# Editing a helical minibinder against a Chryseobacterium protein

The target, an HTH cro/C1-type domain-containing protein from Chryseobacterium: MEEKKINTGRYSEKTKRQIQAENIPEEYPHHRRFFAAVFDIVARQLETDFTNFCKANGIDGRNLEKVIKEPHRNIKVEYFSILVKKYGYSAKWLLTGEGKMK

The starting binder, 78 residues long: QLEEIVKQFKELQQFVEKWEKKGGGSSSALEDVLEPLFELYLVVLEAPKDSKEGKKLKKKLEKLIIKAMKEFEKERKQ

This is the structural model for those sequences.
């Protein structure tokens, strides 16, 4: 159960993981937008935290966290499709940055 | 129809290959391909899943989308 803290914020404290994802270099804009959507899912309390987002979707959270630290690693295309199909994020925004996030 | 999806895939694949040959170019042109590639991927995801040809096309699309993202990343580093 409780692992622990869920930084869902109240003006609010971002987790270290979220801060790291926000600092992904600009040459990886698809990665930056992917993780922005993941943390938006957490902020909207659709999943309780990053770990539970991964678990709910059959994603190995260790591998996905490794992408945050080493953004030259690929994010599986299937994971982008999860954001679009299950959570309603904009494919156009994820892939081009144009339009709204949702 | 799977044949029509394959035709669209090959057109998009040729665009990515031409873009690579030019040594990059406008990164907005590459995004013009990424979105259609991903929309095609979504269509393939909804196809009957017991099709061997559909599974192969799904994997080819995943590889091409990743390749295009990598080319975009290289262009931004320049």
């Amino acid at each position: 159960m409780e692992e622990k803290k869920i930084n869902t914020g109240r003006y609010s404290e971002k987790t270290k993981r979220q801060i790291q994802a926000e600092n992904i270099p600009e040459e990886y804009p698809h990665h930056r937008r992917f993780f922005a959507a993941v943390f938006d899912i957490v902020a909207r309390q659709l999943e309780t935290d990053f770990t539970n987002f991964c678990k709910a979707n059959g994603i190995d959270g260790r591998n996905l966290e490794k992408v945050i630290k080493e953004p030259h690693r690929n994010i599986k295309v299937e994971y982008f499709s999860i954001l679009v199909k299950k959570y309603g994020y904009s494919a156009k925004w994820l892939l081009t940055g144009e339009g709204k996030m949702k | 129809q799977l044949e029509e999806i394959v035709k669209q895939f090959k057109e998009l694949q040729q665009f990515v290959e031409k873009w690579e040959k030019k040594g990059g170019g406008s990164s907005s042109a590459l995004e013009d391909v990424l979105e259609p590639l991903f929309e095609l991927y979504l269509v393939v995801l909804e196809a009957p899943k017991d099709s061997k040809e559909g599974k192969k096309l799904k994997k080819k699309l995943e590889k091409l989308i990743i390749k295009a993202m990598k080319e975009f990343e290289k262009e931004r580093k320049q």

The binder's second and third helices lie across a largely hydrophobic target patch formed by Val77, Phe80, Val84, Ala91 and Leu95. Around it sit the target's Glu27, Pro29, His30, Asn74, Glu78 and Lys85. Each variant is compared with its parent, the best design so far. All structures and binding effects here come from computation, with nothing measured.

## 1. What do smaller side chains do on helix 2?

This variant has aspartate in place of Glu35, which touches target Lys92, and histidine in place of Tyr41, which rests on target Val77 and Glu78. It ranks far lower, with no reliable placement on the target. Shorter side chains may fall short of their partners.

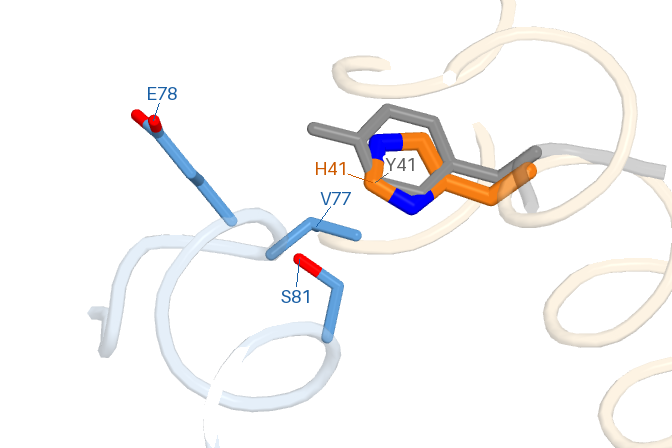
Histidine at 41, overlaid on the parent's pose near Val77, Glu78 and Ser81, with old side chains gray, new ones orange and target residues blue. Each close-up shows one of several predicted models, with close polar atoms joined by dashes; the discussion ignores those that don't recur across predictions.

## 2. What if the rim's polarity is rearranged?

The edits are leucine in place of Glu31, leucine in place of Ile65, glutamine in place of Lys70 and histidine in place of Phe72. The originals touch, respectively, target Thr96, Val77, His72 and Asn74, and Pro29 and His30.

The variant is predicted to bind worse. Both leucines keep their partners, but Gln70 loses the hydrogen bond to target His72's backbone. The new histidine hydrogen-bonds to target His30 while giving up Pro29. Those losses may outweigh the gain.

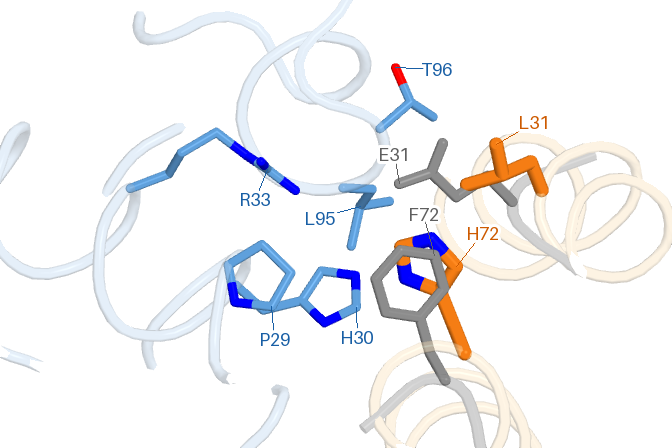
Histidine at 72 and leucine at 31, with target Pro29, His30 and Thr96.

## 3. Can the center be polar?

Here we have serine in place of Phe38, which covers the hydrophobic patch, and glutamine in place of Glu39, which grazes target Ala91. The pair is expected to hurt badly, and the pose becomes uncertain. Serine probably leaves the patch uncovered.

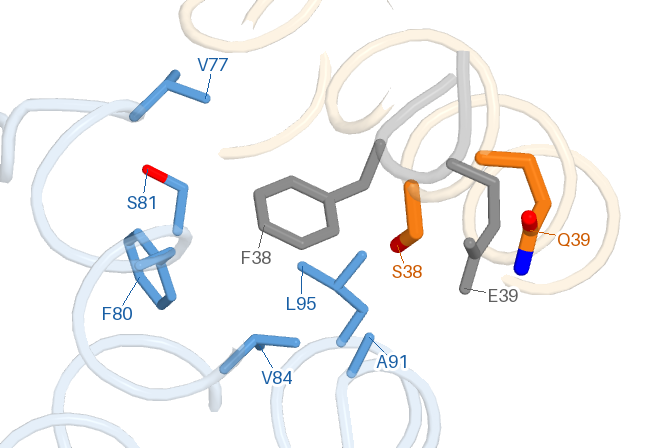
Serine at 38 and glutamine at 39, overlaid on the parent's pose near target Phe80, Ala91 and Leu95.

## 4. How do added tyrosines fare?

Tyrosine goes in place of Leu34, Lys70 and Phe72, and isoleucine in place of Glu62. Leu34 and Phe72 touch target His30, Lys70 bonds to target His72 and Asn74, and Glu62 meets target Val77. The variant scores far below the parent and has no dependable pose. Crowding around His30 is one possibility.

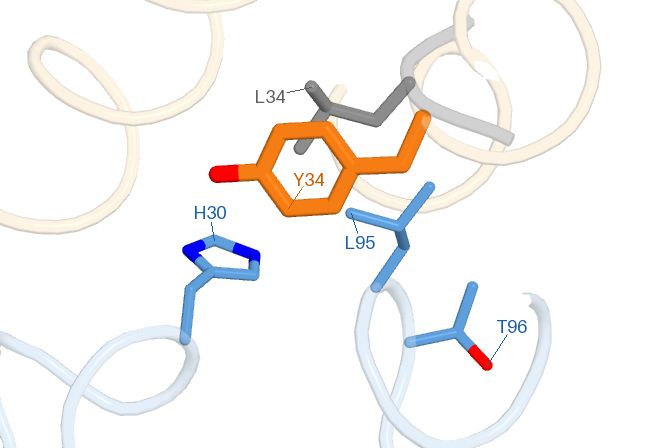
Tyrosine at 34, overlaid on the parent's pose near target His30, Leu95 and Thr96.

## 5. What about more positive charge and less bulk?

This variant puts lysine in place of Leu34 and Glu39, valine in place of Ile66 and leucine in place of Phe72. Leu34 and Phe72 meet target His30, Glu39 brushes Ala91, and Ile66 rests on Asn74 and Val77. It is expected to be a much weaker binder, with no clear pose. Reduced hydrophobic cover could be why.

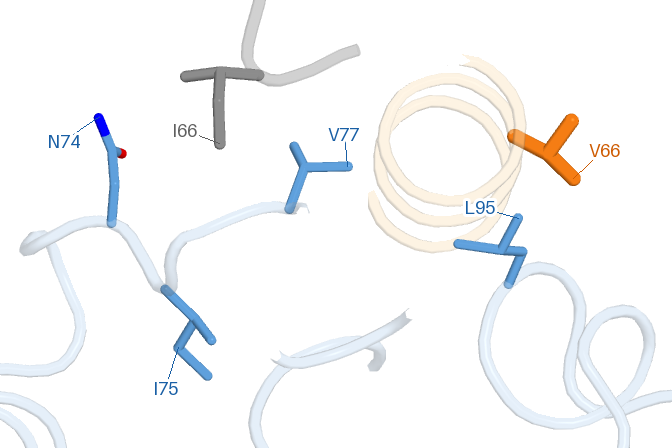
Valine at 66, overlaid on the parent's pose near target Asn74 and Val77.

## 6. What happens when two charges reverse?

The edits are arginine in place of Glu31 and Glu46, isoleucine in place of Leu42 and tryptophan in place of Arg76. Glu31 touches target Thr96, Glu46 forms a salt bridge with Lys85, Leu42 meets Ser81 and Lys85, and Arg76 meets Glu27. The variant ranks far lower, its placement unresolved. Arg46 may repel target Lys85.

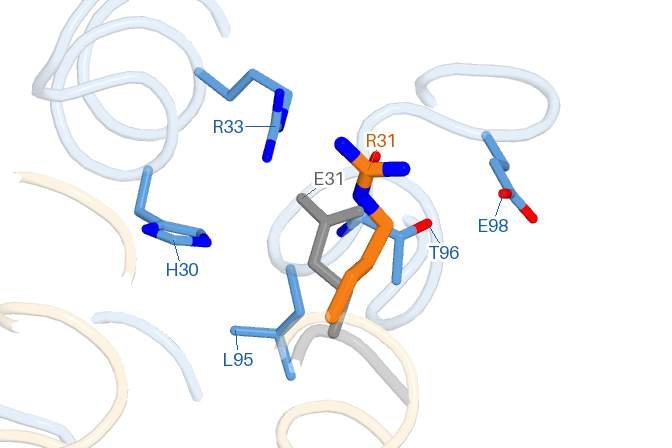
Arginine at 31, overlaid on the parent's pose near target His30, Arg33 and Thr96.

## 7. What do a proline and new rings do?

Here we have lysine in place of Leu34, proline in place of Leu45, phenylalanine in place of Ile65 and tyrosine in place of Arg76. The originals touch target His30, Ser81 (lightly), Val77 and Glu27, respectively.

Predicted binding is far worse. Lys34 hydrogen-bonds to target His30 and Leu95's backbone, Phe65 adds Leu95, and Tyr76 adds Glu26. However, the pose shifts and Lys70 loses its bond to target Asn74. Proline, lacking a backbone NH, may distort helix 2.

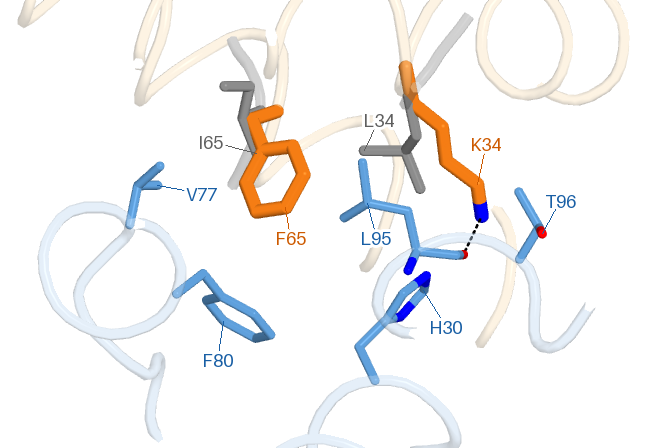
Lysine at 34 and phenylalanine at 65, with target His30, Val77 and Leu95.

## 8. Can lysines stand in for leucines?

Lysine goes in place of Leu34, beside target His30, and Leu42, beside target Ser81 and Lys85. Alanine in place of Glu39 and isoleucine in place of Leu45 alter faint contacts with target Ala91 and Ser81. The variant scores far below the parent, without a trustworthy pose. Charge may be unwelcome so near the hydrophobic patch.

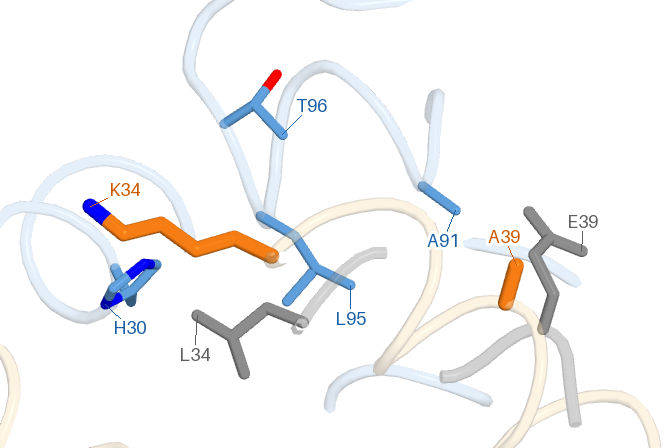
Lysine at 34 and alanine at 39, overlaid on the parent's pose near target His30 and Ala91.

## 9. What if helix 2 gains phenylalanines?

This variant has phenylalanine in place of Tyr41 and Glu46, serine in place of Ile66 and aspartate in place of Glu73. Tyr41 and Ile66 share target Val77, Glu46 pairs with Lys85, and Glu73 meets Tyr28. The set is expected to hurt greatly, and no convincing pose emerges. Losing both a salt bridge and Ile66's hydrophobic bulk may explain it.

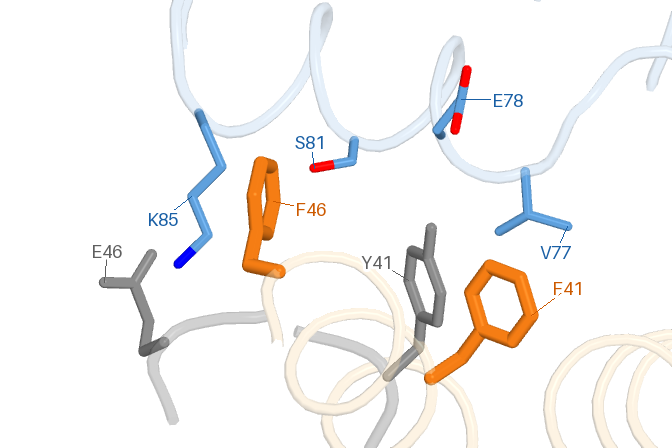
Phenylalanines at 41 and 46, with target Val77, Glu78 and Lys85.

## 10. How does a more hydrophobic face fare?

The edits are tyrosine in place of Glu35, phenylalanine in place of Tyr41, methionine in place of Ile65 and leucine in place of Lys77. Glu35 meets target Lys92, Tyr41 and Ile65 meet Val77, and Lys77 meets Glu27. The variant ranks far lower. With the pose uncertain, contacts cannot explain why.

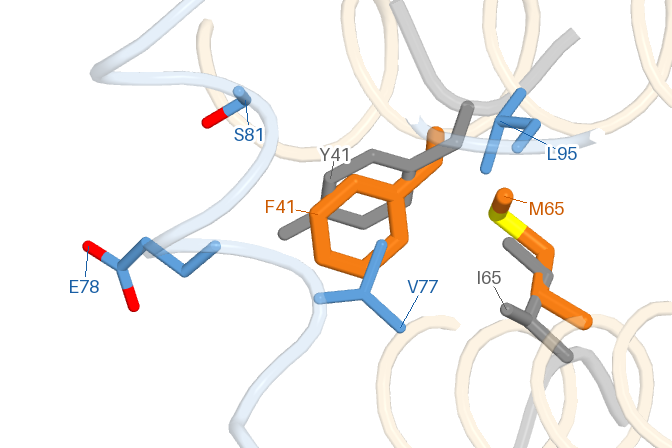
Phenylalanine at 41 and methionine at 65, with target Val77, Glu78 and Leu95.

## 11. What if a proline and two charges go?

Isoleucine goes in place of Pro36 and Leu42, leucine in place of Arg76 and glutamine in place of Lys77. Pro36 has no steady partner, Leu42 meets target Ser81 and Lys85, and the other two meet target Glu27.

This variant is predicted to bind better, and becomes the parent with all four edits. The old partners remain, Leu76 adds target Pro29, and Glu46 now packs against target Lys85. Ile36 stays off the target, but removing proline may steady helix 2. No edit can be credited alone.

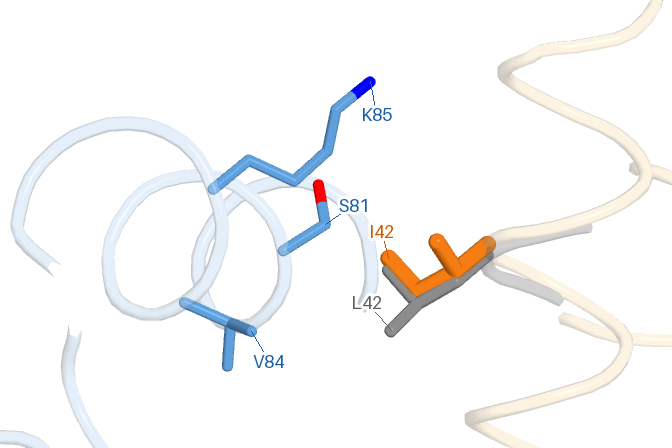
Isoleucine at 42, with target Ser81, Val84 and Lys85.

## 12. Can an aromatic ring move along helix 3?

Here we have phenylalanine in place of Met69, which touches target His30 and Phe80, and valine in place of Phe72, which touches Pro29 and His30. Away from the interface come glutamate in place of Gln13 and isoleucine in place of Val33.

The variant ranks about level, so the parent stays. Phe69 gains target Leu95 while Val72 loses Pro29, perhaps an even trade.

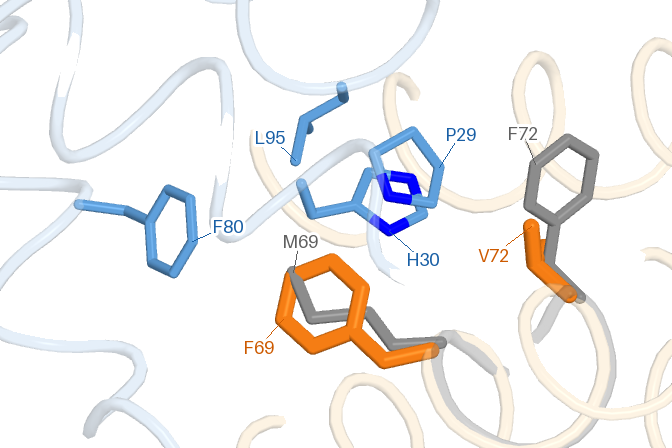
Phenylalanine at 69 and valine at 72, with target Pro29, His30, Phe80 and Leu95.

## 13. What about a smaller center and a charged edge?

This variant has leucine in place of Phe38, which spans the hydrophobic patch, and lysine in place of Leu45, which skims target Ser81 and Lys85. It is expected to be a stronger binder, and both edits carry forward.

Leu38 covers less, keeping target Phe80, Ser81 and Leu95. Lys45 forms a salt bridge with target Glu78 and a hydrogen bond to Ser81, while Glu31 and Glu35 now reach target Leu95. The polar bonds may help, as may a closer fit around the smaller leucine.

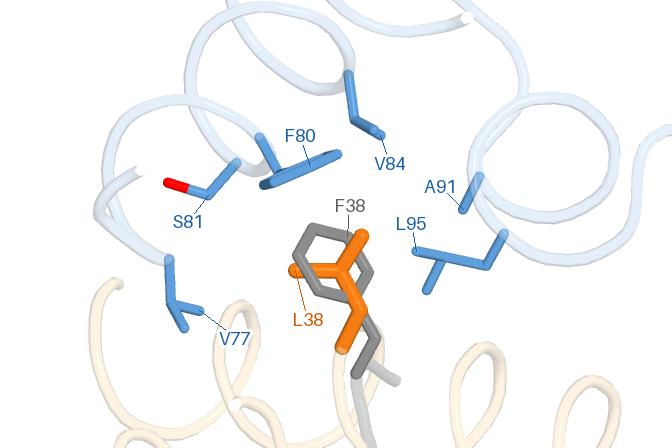
Leucine at 38, with target Phe80, Ser81 and Leu95.

## 14. Can the center shrink further?

The edits are tyrosine in place of Leu34, valine in place of Leu38, aspartate in place of Glu46 and lysine in place of Leu76. Leu34 and Leu38 now share target Leu95, Glu46 meets Lys85, and Leu76 meets Glu27 and Pro29. The variant scores far below the parent, with no reliable pose. Valine may be too short to cover the patch.

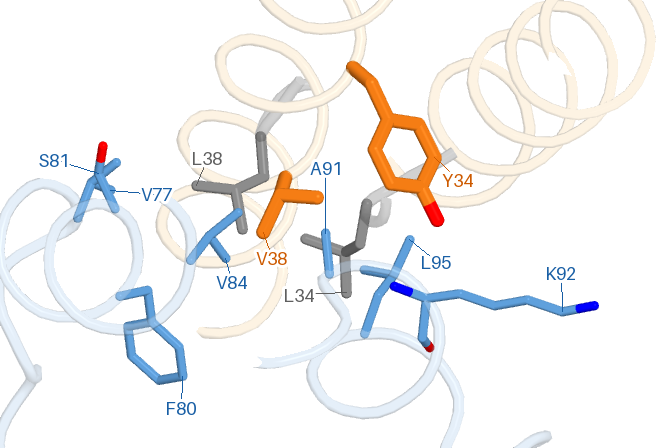
Valine at 38 and tyrosine at 34, with target Phe80, Ser81 and Leu95.

## 15. What does a central charge do?

Here we have glutamine in place of Glu35, aspartate in place of Leu38, tryptophan in place of Glu62 and histidine in place of Ile66. The first two originals touch target Leu95, and the others Val77. Predicted binding is much worse and the placement unclear. Burying aspartate against hydrophobic residues is probably costly.

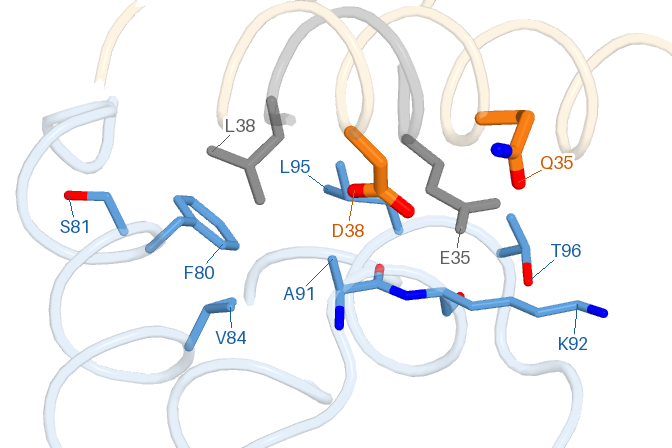
Aspartate at 38 and glutamine at 35, overlaid on the parent's pose near target Phe80, Lys92 and Leu95.

## 16. Can rings replace the rim's glutamates?

This variant has tyrosine in place of Glu31, asparagine in place of Leu34, tryptophan in place of Glu46 and histidine in place of Glu73. Glu31 now hydrogen-bonds to target His30 and forms a salt bridge with Arg33, while the others touch target Leu95, Lys85 and Tyr28. The variant ranks far lower and lacks a credible pose, possibly through lost charge pairing.

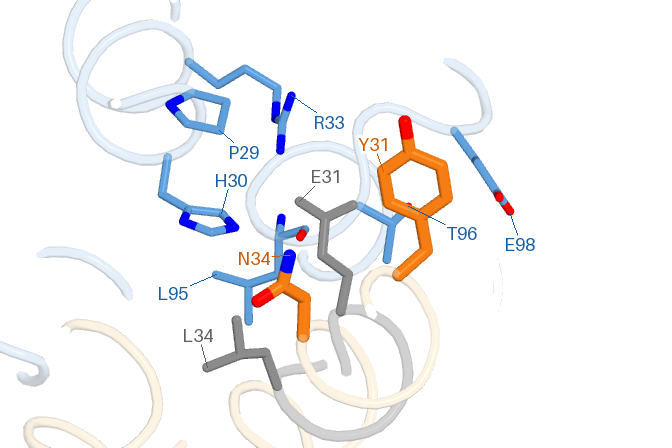
Tyrosine at 31 and asparagine at 34, overlaid on the parent's pose near target His30, Arg33 and Leu95.

## 17. What if one acid lengthens and another goes?

The edits are glutamate in place of Asp32, near the like-charged target Glu98, and alanine in place of Glu35, which rests on target Ala91, Lys92 and Leu95. The variant scores about the same, and the parent stays. Glu32 remains near Glu98 and Ala35 makes only faint contact, but Leu38 gains target Ala91, perhaps compensating.

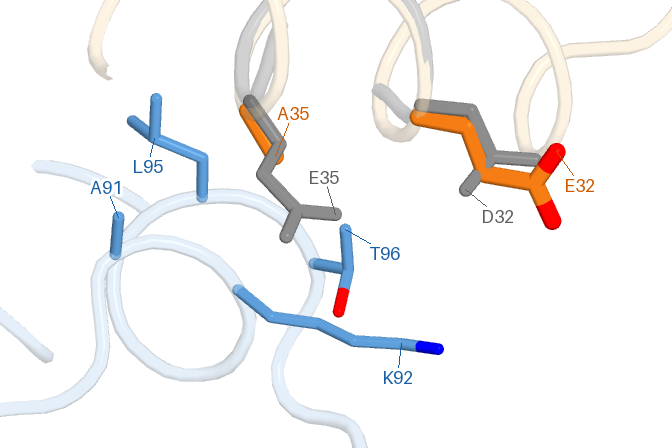
Alanine at 35 and glutamate at 32, with target Ala91, Lys92 and Leu95.

## What this target wants

The best design is variant 13, which ranks above the start and has a confidently predicted interface. It carries Ile36, Leu38, Ile42, Lys45, Leu76 and Gln77.

Its sequence: QLEEIVKQFKELQQFVEKWEKKGGGSSSALEDVLEILLELYIVVKEAPKDSKEGKKLKKKLEKLIIKAMKEFEKELQQ

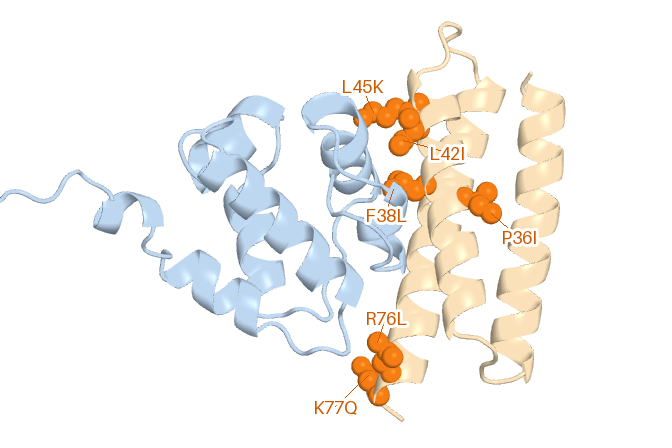
The final complex, with the target pale blue, the binder pale orange and side chains that differ from the start as orange spheres.

Because the edits come in groups, lessons about single positions are inferences. The predictions favor a hydrophobic center: leucine or phenylalanine at binder position 38, Leu34 and Ile42 beside it, and Tyr41, Ile65 and Ile66 over target Val77. Met69, Phe72 and Leu76 extend that cover toward target Phe80, His30 and Pro29.

At the rim, they favor complementary polar groups: Glu31 by target Arg33, Lys45 by Glu78, Glu46 by Lys85, and Lys70 bonding to His72 and Asn74. They disfavor variants with small or polar residues at 38, proline at 45, or replacements for Leu34, Tyr41, Glu46 or Ile66.